A binder for this site has to satisfy two kinds of chemistry at once. The target is a FERM domain-containing protein from Eumetazoa, and the sequence used here may be one domain of it. FERM domains are best known for linking membrane proteins to the cytoskeleton. The site pairs a strand, L27 to V31, with a helical stretch that includes D39, D42, L43, S46 and H47. Between them runs a loop holding Q32, K34 and L35. Leucines offer grease, the aspartates offer negative charge, K34 offers a positive one, and the strand has backbone groups that want hydrogen-bonding partners.

Target sequence: MSERPRHFSKMTEGRRCQVHLLDDRKLDLLVQPKLMAKDLLDLVASHFNLKEKEYFGISYTDETGHFSWLQLDRRVLEHEFPKKSGPIVLYFCVRFYIESISYLKDNATIELFFLNAKSC

The binder is a nanobody, numbered here sequentially along its chain. In the starting design, CDR2 lies along the strand and loop: L55 and V57 touch L35 and L43, T58 pairs backbone to backbone with L30, and Y59 covers L27 and L29. From CDR3, Y103 hydrogen-bonds to D39, while F106 sits against L27, L43 and H47. In the framework, K65 forms a salt bridge with D28.

Starting binder sequence: EVQLVESGGGLVQPGGSLRLSCAASGFTISDGAMAWFRQAPGKEREGVSGISPKLGVTYYADSVKGRFTISSDNAKNTVYLQMNSLRPEDTAVYYCARNEDIYNPFLDRSNYDYWGKGTLVTVSS

A model of the two together, with the target as the first chain:
């Protein structure tokens, strides 16, 4: 009973998400239950002015400690995050590696690949 | 014609609160992103907070996190900035701005194409 107002408030409002970026910065967002993982990827890509989004994903560590990717056709908050207080911790990472950087078209993409090699 | 009209500025003591409003006309706020910027005398205009009303996503500058809250009322086509625990360094003219990209509620002023005239907030004893 004493926790219902606080619990109800968290369930009806957005969740704080902290997206770790490849340059050691963090993007703090308030995410509503309706937000699709694809929309979150688009938001992060817009932050970097990134057009070649297909090489990247957003990952998390699940309740069992296993590394997993957000499924782009699902809502962000439908993924099984650790049941901890504080923000949901997410990581923007290269998901699909290429054999040569010459396949990349945009400077923004090339820069992010280099940052990924340094931090991931 | 796109217009953004800010209101709610004024004088307030340190630790006080103000609520700013930005009434938009000539476009629907959920078709893009909206943000608050501020400019203190002698300083460059800096981002404060952004919102994507369609996506329900908000973003804050580090200097205002935990103190300021951005929100929207899509039916009234209006964006709000609730400013709590105000400090003298929050003194500035506050501007409302519009960006056509729902995925870009971030605080790079070059991405915002329409601006209001601003409302003055003064935090002083």
């Amino acid at each position: 009973m004493s926790e219902r107002p606080r619990h109800f408030s968290k369930m009806t409002e957005g969740r704080r998400c902290q997206v770790h970026l490849l340059d050691d910065r963090k993007l703090d967002l308030l995410v509503q239950p309706k937000l699709m993982a694809k929309d979150l990827l688009d938001l992060v890509a817009s932050h970097f002015n990134l057009k070649e989004k297909e090489y990247f994903g957003i990952s998390y560590t699940d309740e069992t400690g296993h590394f997993s990717w957000l499924q782009l056709d699902r809502r962000v908050l439908e993924h099984e995050f650790p049941k901890k207080s504080g923000p949901i911790v997410l990581y923007f990472c290269v998901r699909f590696y290429i054999e040569s950087i010459s396949y990349l078209k945009d400077n923004a993409t090339i820069e992010l690949f280099f940052l990924n090699a340094k931090s991931c | 014609e796109v217009q953004l009209v800010e209101s709610g500025g004024g004088l307030v003591q340190p630790g006080g609160s103000l609520r700013l409003s930005c009434a938009a006309s000539g476009f629907t706020i959920s078709d893009g992103a909206m943000a608050w910027f501020r400019q203190a005398p002698g300083k460059e205009r800096e981002g404060v907070s952004g919102i994507s009303p369609k996506l329900g996503v908000t973003y804050y500058a580090d200097s205002v996190k935990g103190r300021f809250t951005i929100s929207s009322d899509n039916a009234k086509n209006t964006v709000y900035l609730q400013m709590n625990s105000l400090r003298p360094e929050d003194t500035a003219v506050y501007y409302c701005a519009r960006n056509e990209d729902i995925y870009n509620p971030f605080l790079d002023r070059s991405n915002y194409d329409y601006w209001g005239k601003g409302t003055l907030v003064t935090v002083s004893s």

Everything below, structures and outcomes alike, is computed by a structural model and is plausible but not experimentally verified. Each mutant is compared with the working design, meaning the best version so far.

## Mutant 1: positions 54 and 106

The mutations are K to L at position 54, in CDR2, and F to V at position 106, in CDR3. What this pair produces, where the target is concerned, is predicted to be much weaker binding, so the starting design remains the working design. Before the change, K54 has no steady contact with the target, whereas F106 rests on L27, L43 and H47. Afterwards the model cannot place the binder with confidence, so there are no new contacts to interpret. Valine is smaller than phenylalanine and has no ring, which may leave the leucines poorly covered, but the pair does not show which mutation does the harm.

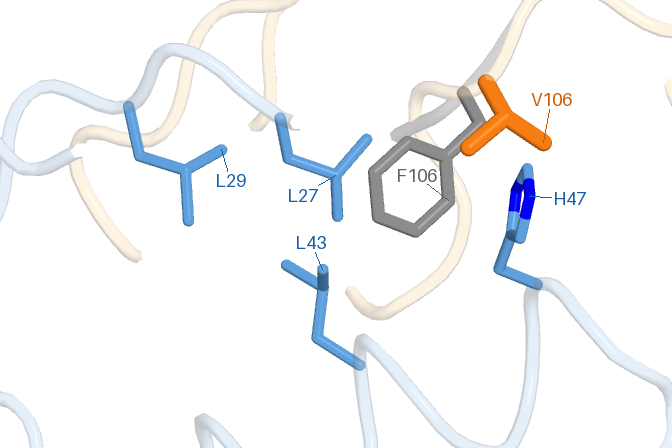
Close-up of F to V at position 106, with the old side chain in gray, the new one in orange and the target's L27, L29, L43 and H47 in blue. The close-ups each come from a single predicted structure, whose polar contacts are dashed; the text follows the consensus of the predictions, so the two can differ.

## Mutant 2: position 53

The mutation is P to I at position 53, in CDR2. The predicted affinity of the P53I variant, set against the working design, comes out ahead, and I53 is carried forward. P53 makes no steady contact with the target; I53 gains a hydrogen bond from its backbone to K34. Nearby, G56 now pairs backbone to backbone with Q32, while L55 gives up its contact with L35. Proline's ring restricts the backbone, so its removal may let this part of the loop settle against the target. The benefit appears to come from the backbone rather than from isoleucine's greasy side chain.

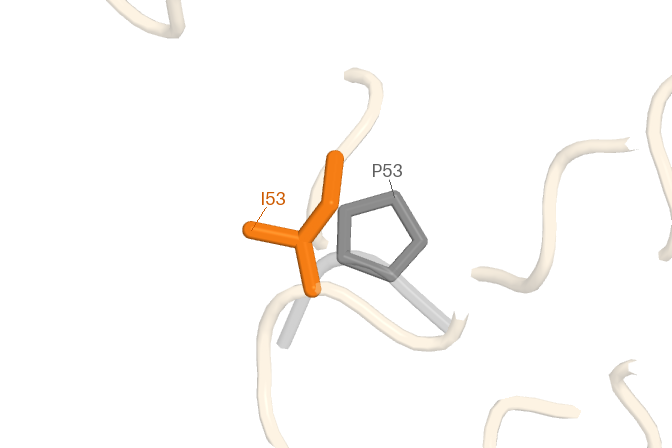
Close-up of P to I at position 53; no target residue is close enough to be drawn.

## Mutant 3: position 58

The mutation is T to S at position 58, in CDR2. For the binder in complex with the target, T58S is predicted to be an affinity-enhancing change, and S58 joins the working design. The residue keeps its backbone-to-backbone hydrogen bond with L30. The pose shifts, and V57 loses its contact with L35. Serine is threonine without a methyl group, a small difference, and the contacts listed do not explain the improvement.

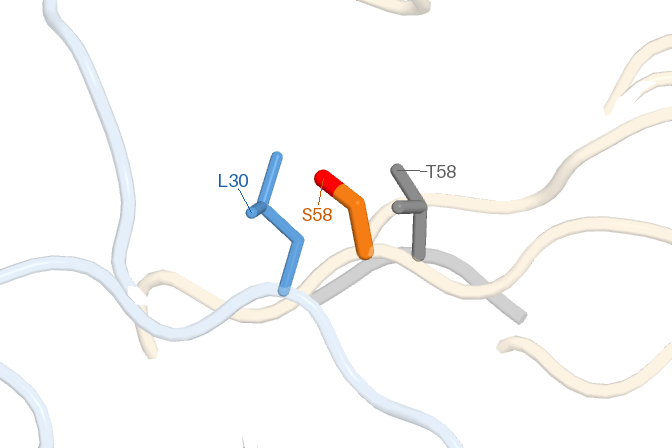
Close-up of T to S at position 58, with the target's L30.

## Mutant 4: position 58 again

The mutation is S to G at position 58. Benchmarked against the working design, the S58G variant is predicted to rank about equally for binding, so S58 stays. The backbone bond with L30 survives the loss of the side chain. V57 regains L35, and Y60, in the framework, adds a backbone-to-backbone bond with D28. Glycine has no side chain to offer, so serine's hydroxyl is probably contributing little here.

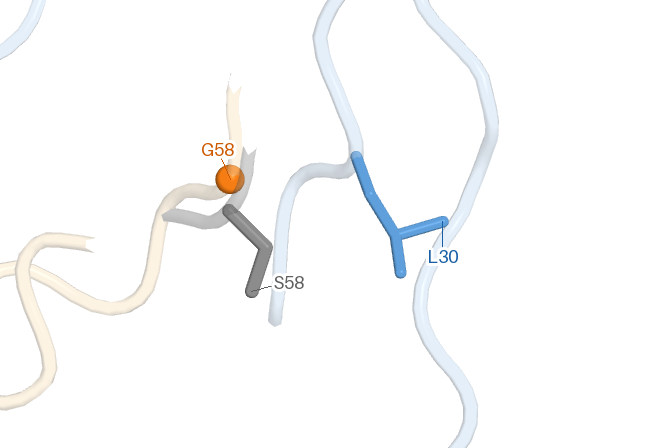
Close-up of S to G at position 58, with the target's L30.

## Mutant 5: a charge at position 58

The mutation is S to E at position 58. Once it is made, the modelled interaction with the target is preserved at about the level of the working design, which stays as it was. E58 keeps the backbone bond with L30, lies against that same leucine and hydrogen-bonds to Q32. V57 again reaches L35. On paper this is a richer set of contacts than serine's, yet it brings no predicted gain, and the contacts do not say why.

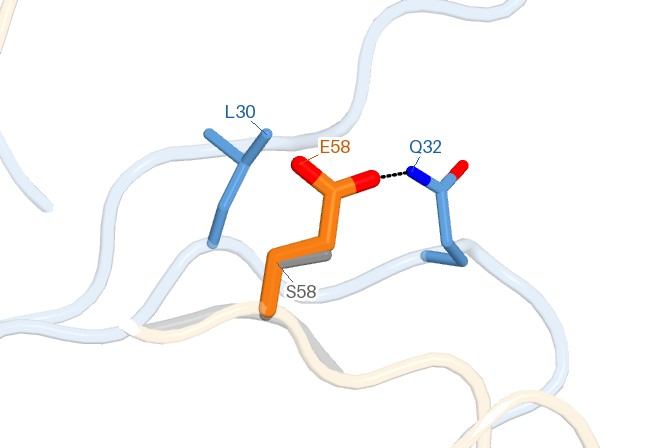
Close-up of S to E at position 58, with the target's L30 and Q32.

## Mutant 6: positions 55 and 58

The mutations are L to I at position 55 and S to Y at position 58, both in CDR2. What they produce together, where the target is concerned, is predicted to be essentially unaltered binding, and neither is kept. L55 rests on D39 in the working design; I55 does the same and also touches L35. Y58 retains the backbone bond with L30 and spreads over L30 and Q32. Elsewhere, V57 meets L35 and D101, in CDR3, hydrogen-bonds to S46. Leucine and isoleucine are similar in size and greasiness, which may be why position 55 keeps its contact, but a gain from one mutation could be hiding a loss from the other.

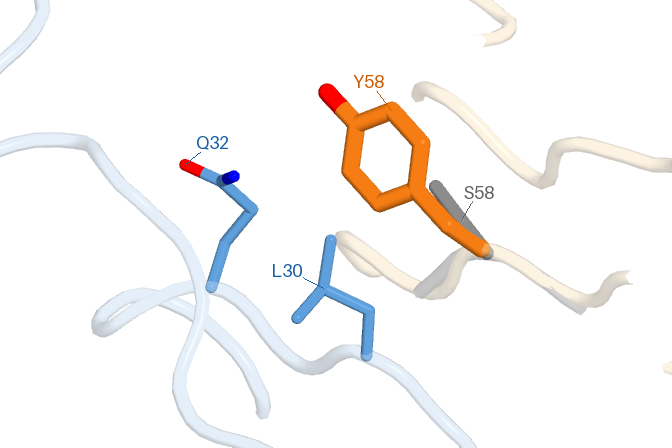
Close-up of S to Y at position 58, with the target's L30 and Q32.

## Mutant 7: positions 59 and 106

The mutations are Y to M at position 59, in CDR2, and F to Y at position 106, in CDR3. The predicted affinity of the double variant, set against the working design, comes out ahead, and both M59 and Y106 are carried forward. M59 holds on to L29 but gives up L27, which Y59 had also covered. Y106 keeps phenylalanine's contacts with L27, L43 and H47, and its side chain adds a hydrogen bond to the backbone of L43. Tyrosine is phenylalanine plus a hydroxyl, so a greasy ring with one polar group plausibly suits this spot. Still, the gain belongs to the pair.

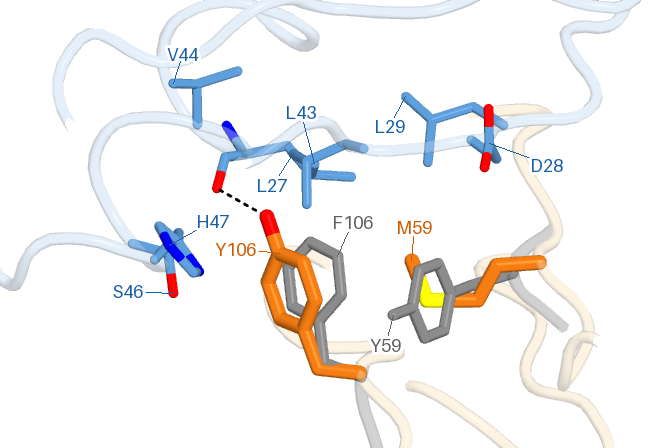
Close-up of F to Y at position 106 and Y to M at position 59, with the target's L27, L29, L43 and H47 among the residues drawn.

## Mutant 8: positions 56 and 106

The mutations are G to R at position 56, in CDR2, and Y to F at position 106. For the binder in complex with the target, this pair is predicted to be a strongly affinity-reducing change, and the working design stands. R56 keeps the backbone pairing with Q32 and lies over Q32 and K34, but that puts two positive charges near each other. I53 loses its backbone bond to K34. F106 still covers L27, L43 and H47 but no longer bonds to the backbone of L43. Charge repulsion and the missing hydroxyl are both reasonable suspects, and this pair cannot separate them.

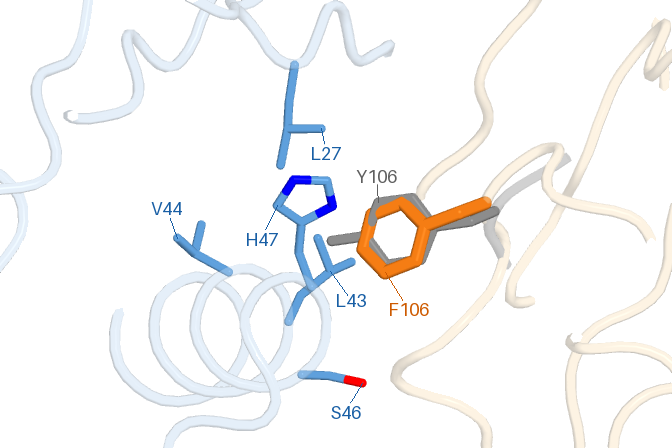
Close-up of Y to F at position 106, with the target's L27, L43, V44, S46 and H47.

## Mutant 9: positions 55 and 58

The mutations are L to Y at position 55 and S to M at position 58. Benchmarked against the working design, the double variant is predicted to rank far lower for binding, and it is dropped. Y55 still rests on D39, as L55 did. M58 keeps the backbone bond with L30 and covers L30 and Q32. V57 gains L35, and D101 gains a hydrogen bond to S46. Nothing in these contacts accounts for so large a drop. It is a useful caution: a longer contact list does not guarantee a better binder.

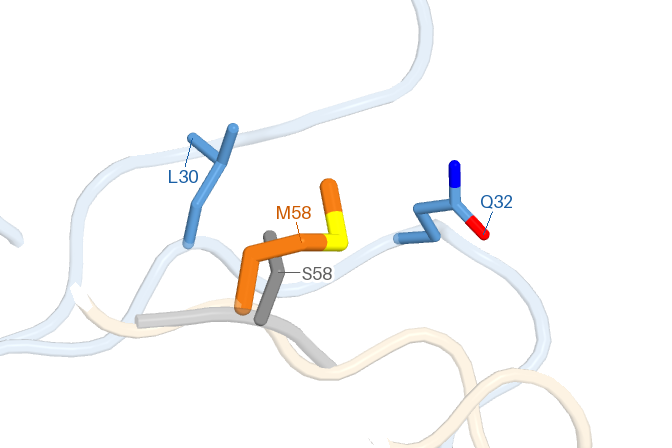
Close-up of S to M at position 58, with the target's L30 and Q32.

## Mutant 10: positions 54 and 106

The mutations are K to Q at position 54 and Y to R at position 106. Once both are made, the interaction with the target is predicted to be undermined, and the working design is unchanged. Residue 54 only grazes K34, before and after. At position 106 the difference is clear: Y106 covers L27, L43 and H47 and bonds to the backbone of L43, while R106 keeps only H47. A charged, ringless side chain is probably a poor match for leucines, although the mutations were made together.

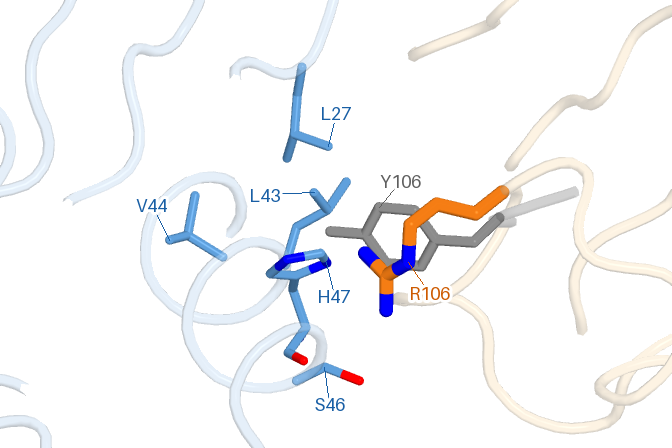
Close-up of Y to R at position 106, with the target's L27, L43, V44, S46 and H47.

## Mutant 11: position 55

The mutation is L to R at position 55. What L55R produces, where the target is concerned, is predicted to be much weaker binding, so L55 stays. R55 lies on D39 and forms salt bridges with both D39 and D42, the opposite-charge pairing one might wish for. V57, Y60 and N104 also gain contacts. But Y103 loses its hydrogen bond to D39 and its packing against D39 and D42. The arginine may be competing with Y103 for the same acidic residues, so that the new salt bridges cost an established partner.

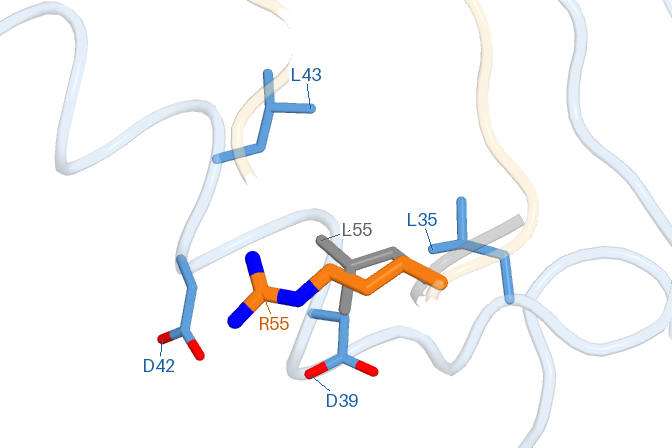
Close-up of L to R at position 55, with the target's L35, D39, D42 and L43.

## Mutant 12: position 56

The mutation is G to E at position 56. The predicted affinity of the G56E variant, set against the working design, comes out behind, and G56 is retained. E56 preserves the backbone pairing with Q32, covers Q32 and K34, and forms a salt bridge with K34. V57 also gains L35. Against that, I53 loses its backbone bond to K34 and M59 loses L29. A favorable charge pair does not seem to make up for disturbing the neighbors, perhaps because any side chain here needs room that glycine leaves free.

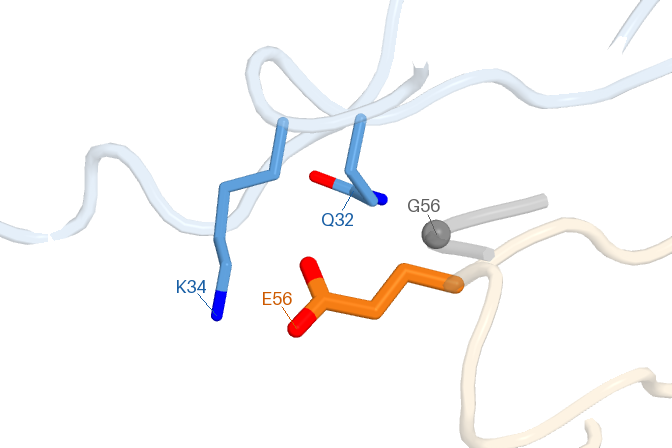
Close-up of G to E at position 56, with the target's Q32 and K34.

## Mutant 13: positions 58 and 59

The mutations are S to Q at position 58 and M to Y at position 59, which restores the starting residue there. For the binder in complex with the target, the pair is predicted to be an affinity-enhancing change, and both residues enter the working design. Q58 keeps the backbone bond with L30, lies against L30 and Q32, and hydrogen-bonds to Q32. Y59 covers L27 as well as L29, where M59 reached only L29. L55 gains L43, while Y103 loses it. Glutamine can offer polar contacts without a charge, and tyrosine offers a broad ring to the leucines; either or both may help.

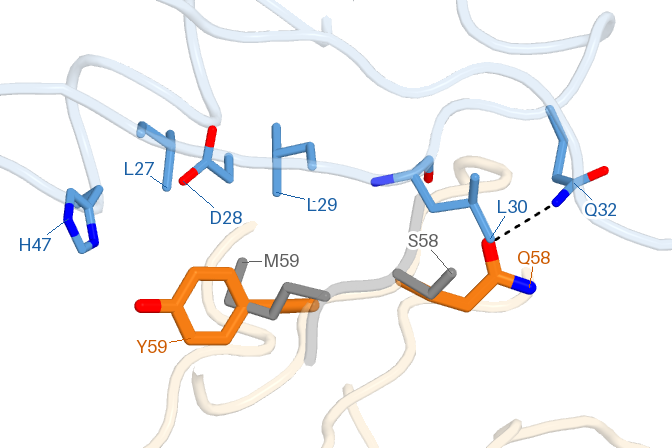
Close-up of S to Q at position 58 and M to Y at position 59, with the target's L27, L29, L30 and Q32 among the residues drawn.

## Mutant 14: positions 58 and 106

The mutations are Q to I at position 58 and Y to V at position 106. Benchmarked against the working design, the double variant is predicted to rank far lower for binding, and neither mutation is kept. I58 retains L30, through both backbone and side chain, but loses Q32. Y106 now covers S46 along with L27, L43 and H47; V106 merely brushes L27, and the bond to the backbone of L43 is gone. L55 also loses L43, and Y103 loses a backbone bond to S46, though V57 gains L35. Valine is probably too small to replace the tyrosine ring, but isoleucine's share of the loss is unknown.

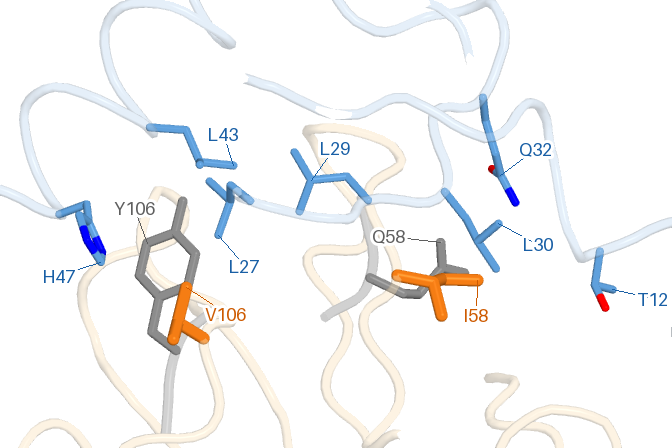
Close-up of Y to V at position 106 and Q to I at position 58, with the target's L27, L30, Q32, L43 and H47 among the residues drawn.

## Mutant 15: positions 56 and 59

The mutations are G to T at position 56 and Y to D at position 59. Once they are made, the interaction with the target is predicted to be badly undermined, and the working design holds. T56 only skims L30 and Q32, without glycine's backbone pairing to Q32. D59 leaves L27 and L29 and comes only loosely near R25. I53 loses its bond to K34, and Q58 loses its backbone bond and packing with L30, while Y103 gains L43. A small, charged aspartate is a poor substitute for an aromatic ring over leucines, which may explain part of the loss.

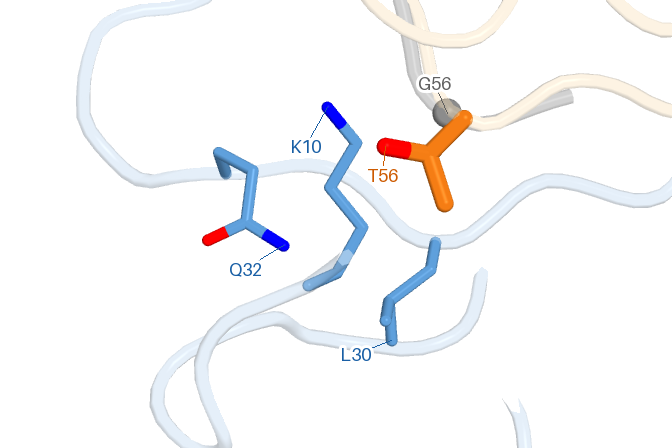
Close-up of G to T at position 56, with the old binder laid onto the new pose and the target's K10, L30 and Q32.

## Mutant 16: position 56

The mutation is G to P at position 56. What G56P produces, where the target is concerned, is predicted to be weaker binding, so glycine stays. P56 lies against Q32 and K34 but no longer pairs with the backbone of Q32. I53 loses its bond to K34, and Y106 loses its packing on L43. L55 gains L35 and V57 gains V31, without rescuing the result. Proline's rigid ring probably prevents the backbone from sitting as glycine's does.

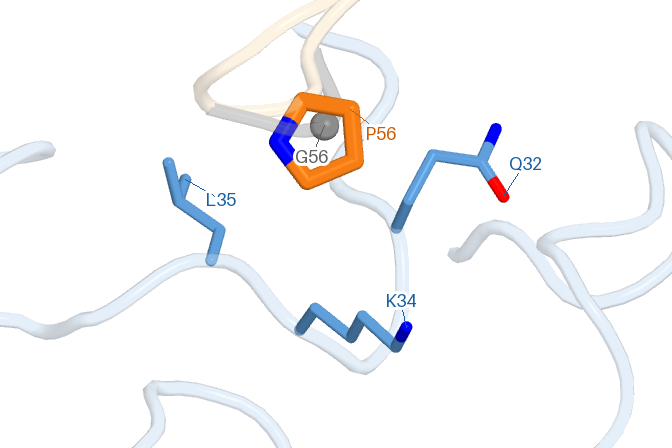
Close-up of G to P at position 56, with the target's Q32, K34 and L35.

## Mutant 17: positions 55 and 102

The mutations are L to I at position 55 and I to L at position 102, in CDR3. The predicted affinity of the double variant, set against the working design, comes out behind, and both are discarded. I55 keeps D39 and L43 and adds L35. I102 had only a light touch on L43, and L102 has no steady contact. I51, Q58 and S71 all pick up M11, but Y59 loses L27. These are swaps between side chains of similar size and greasiness, and the contacts give no clear reason for the decline.

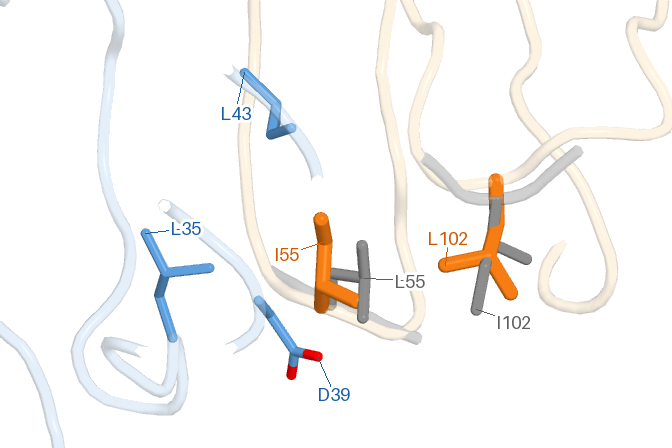
Close-up of L to I at position 55 and I to L at position 102, with the target's L35, D39 and L43.

## Mutant 18: position 106

The mutation is Y to L at position 106. For the binder in complex with the target, Y106L is predicted to be a strongly affinity-reducing change, and Y106 stays. L106 still covers L27, L43 and H47, but it loses S46 and the hydrogen bond to the backbone of L43. Y103 loses its bonds to D39 and S46, and L55 loses L43; a new backbone bond from K54 to K34 does not compensate. Leucine is greasy but has neither ring nor hydroxyl, so grease alone is probably not enough here.

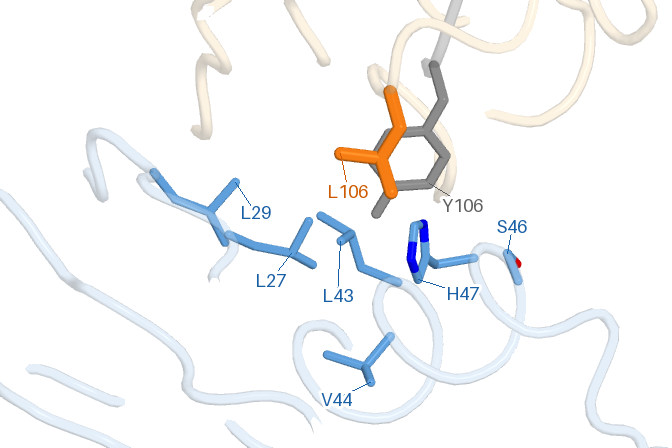
Close-up of Y to L at position 106, with the target's L27, L29, L43, V44, S46 and H47.

## The final design

The best design is the one reached with Q58 and Y59 in mutant 13. It differs from the start by I53, Q58 and Y106, since position 59 returned to tyrosine. Its predicted binding is far better than the starting design's, and its modelled interface is confident.

Final binder sequence: EVQLVESGGGLVQPGGSLRLSCAASGFTISDGAMAWFRQAPGKEREGVSGISIKLGVQYYADSVKGRFTISSDNAKNTVYLQMNSLRPEDTAVYYCARNEDIYNPYLDRSNYDYWGKGTLVTVSS

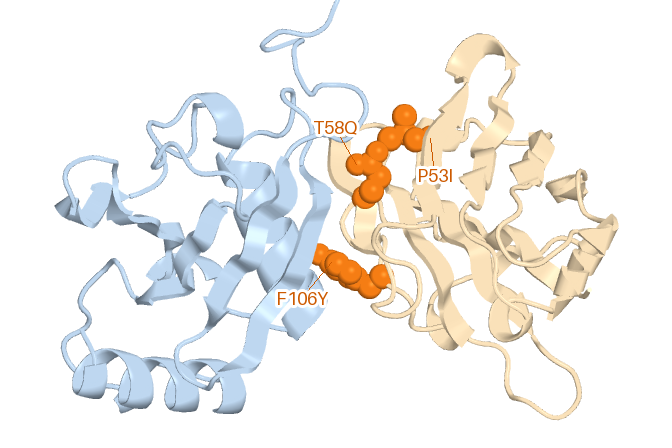
The whole final complex, with the target in pale blue, the binder in pale orange and the side chains that differ from the start as orange spheres.

## What this target wants from a binder

The predictions favor a tyrosine at position 106, set among L27, L43, S46 and H47. Leucine there, tested alone, is much worse. Valine and arginine also lose, though always alongside another mutation. Phenylalanine trails tyrosine in both comparisons, again only in pairs, so the hydroxyl's value is likely rather than isolated.

Position 56 favors glycine. Glutamate and proline each lose on their own, arginine and threonine lose in pairs, and in every case I53 gives up its backbone bond to K34. Even a well-matched charge is no remedy. At position 53, isoleucine beats proline in the only comparison made.

Position 55 favors leucine, near D39 and L43. Arginine alone is much worse despite its salt bridges, so avoid chasing the aspartates at the expense of Y103, which already serves them. Tyrosine loses in a pair, and isoleucine is even in one pair and behind in another.

Position 58 is more forgiving, as its backbone bond to L30 survives most changes. Serine, glycine and glutamate perform about alike; glutamine, which also reaches Q32, is in the best design, but it arrived together with Y59. Position 59 faces L27 and L29 and appears to want a large, greasy surface. Tyrosine is the final choice, methionine was tolerated within a winning pair, and aspartate appears in a heavily losing one.

The broader lesson is to cover the leucines with rings that can also hydrogen-bond, keep the CDR2 backbone close to the strand and loop, and judge a new contact by what it displaces.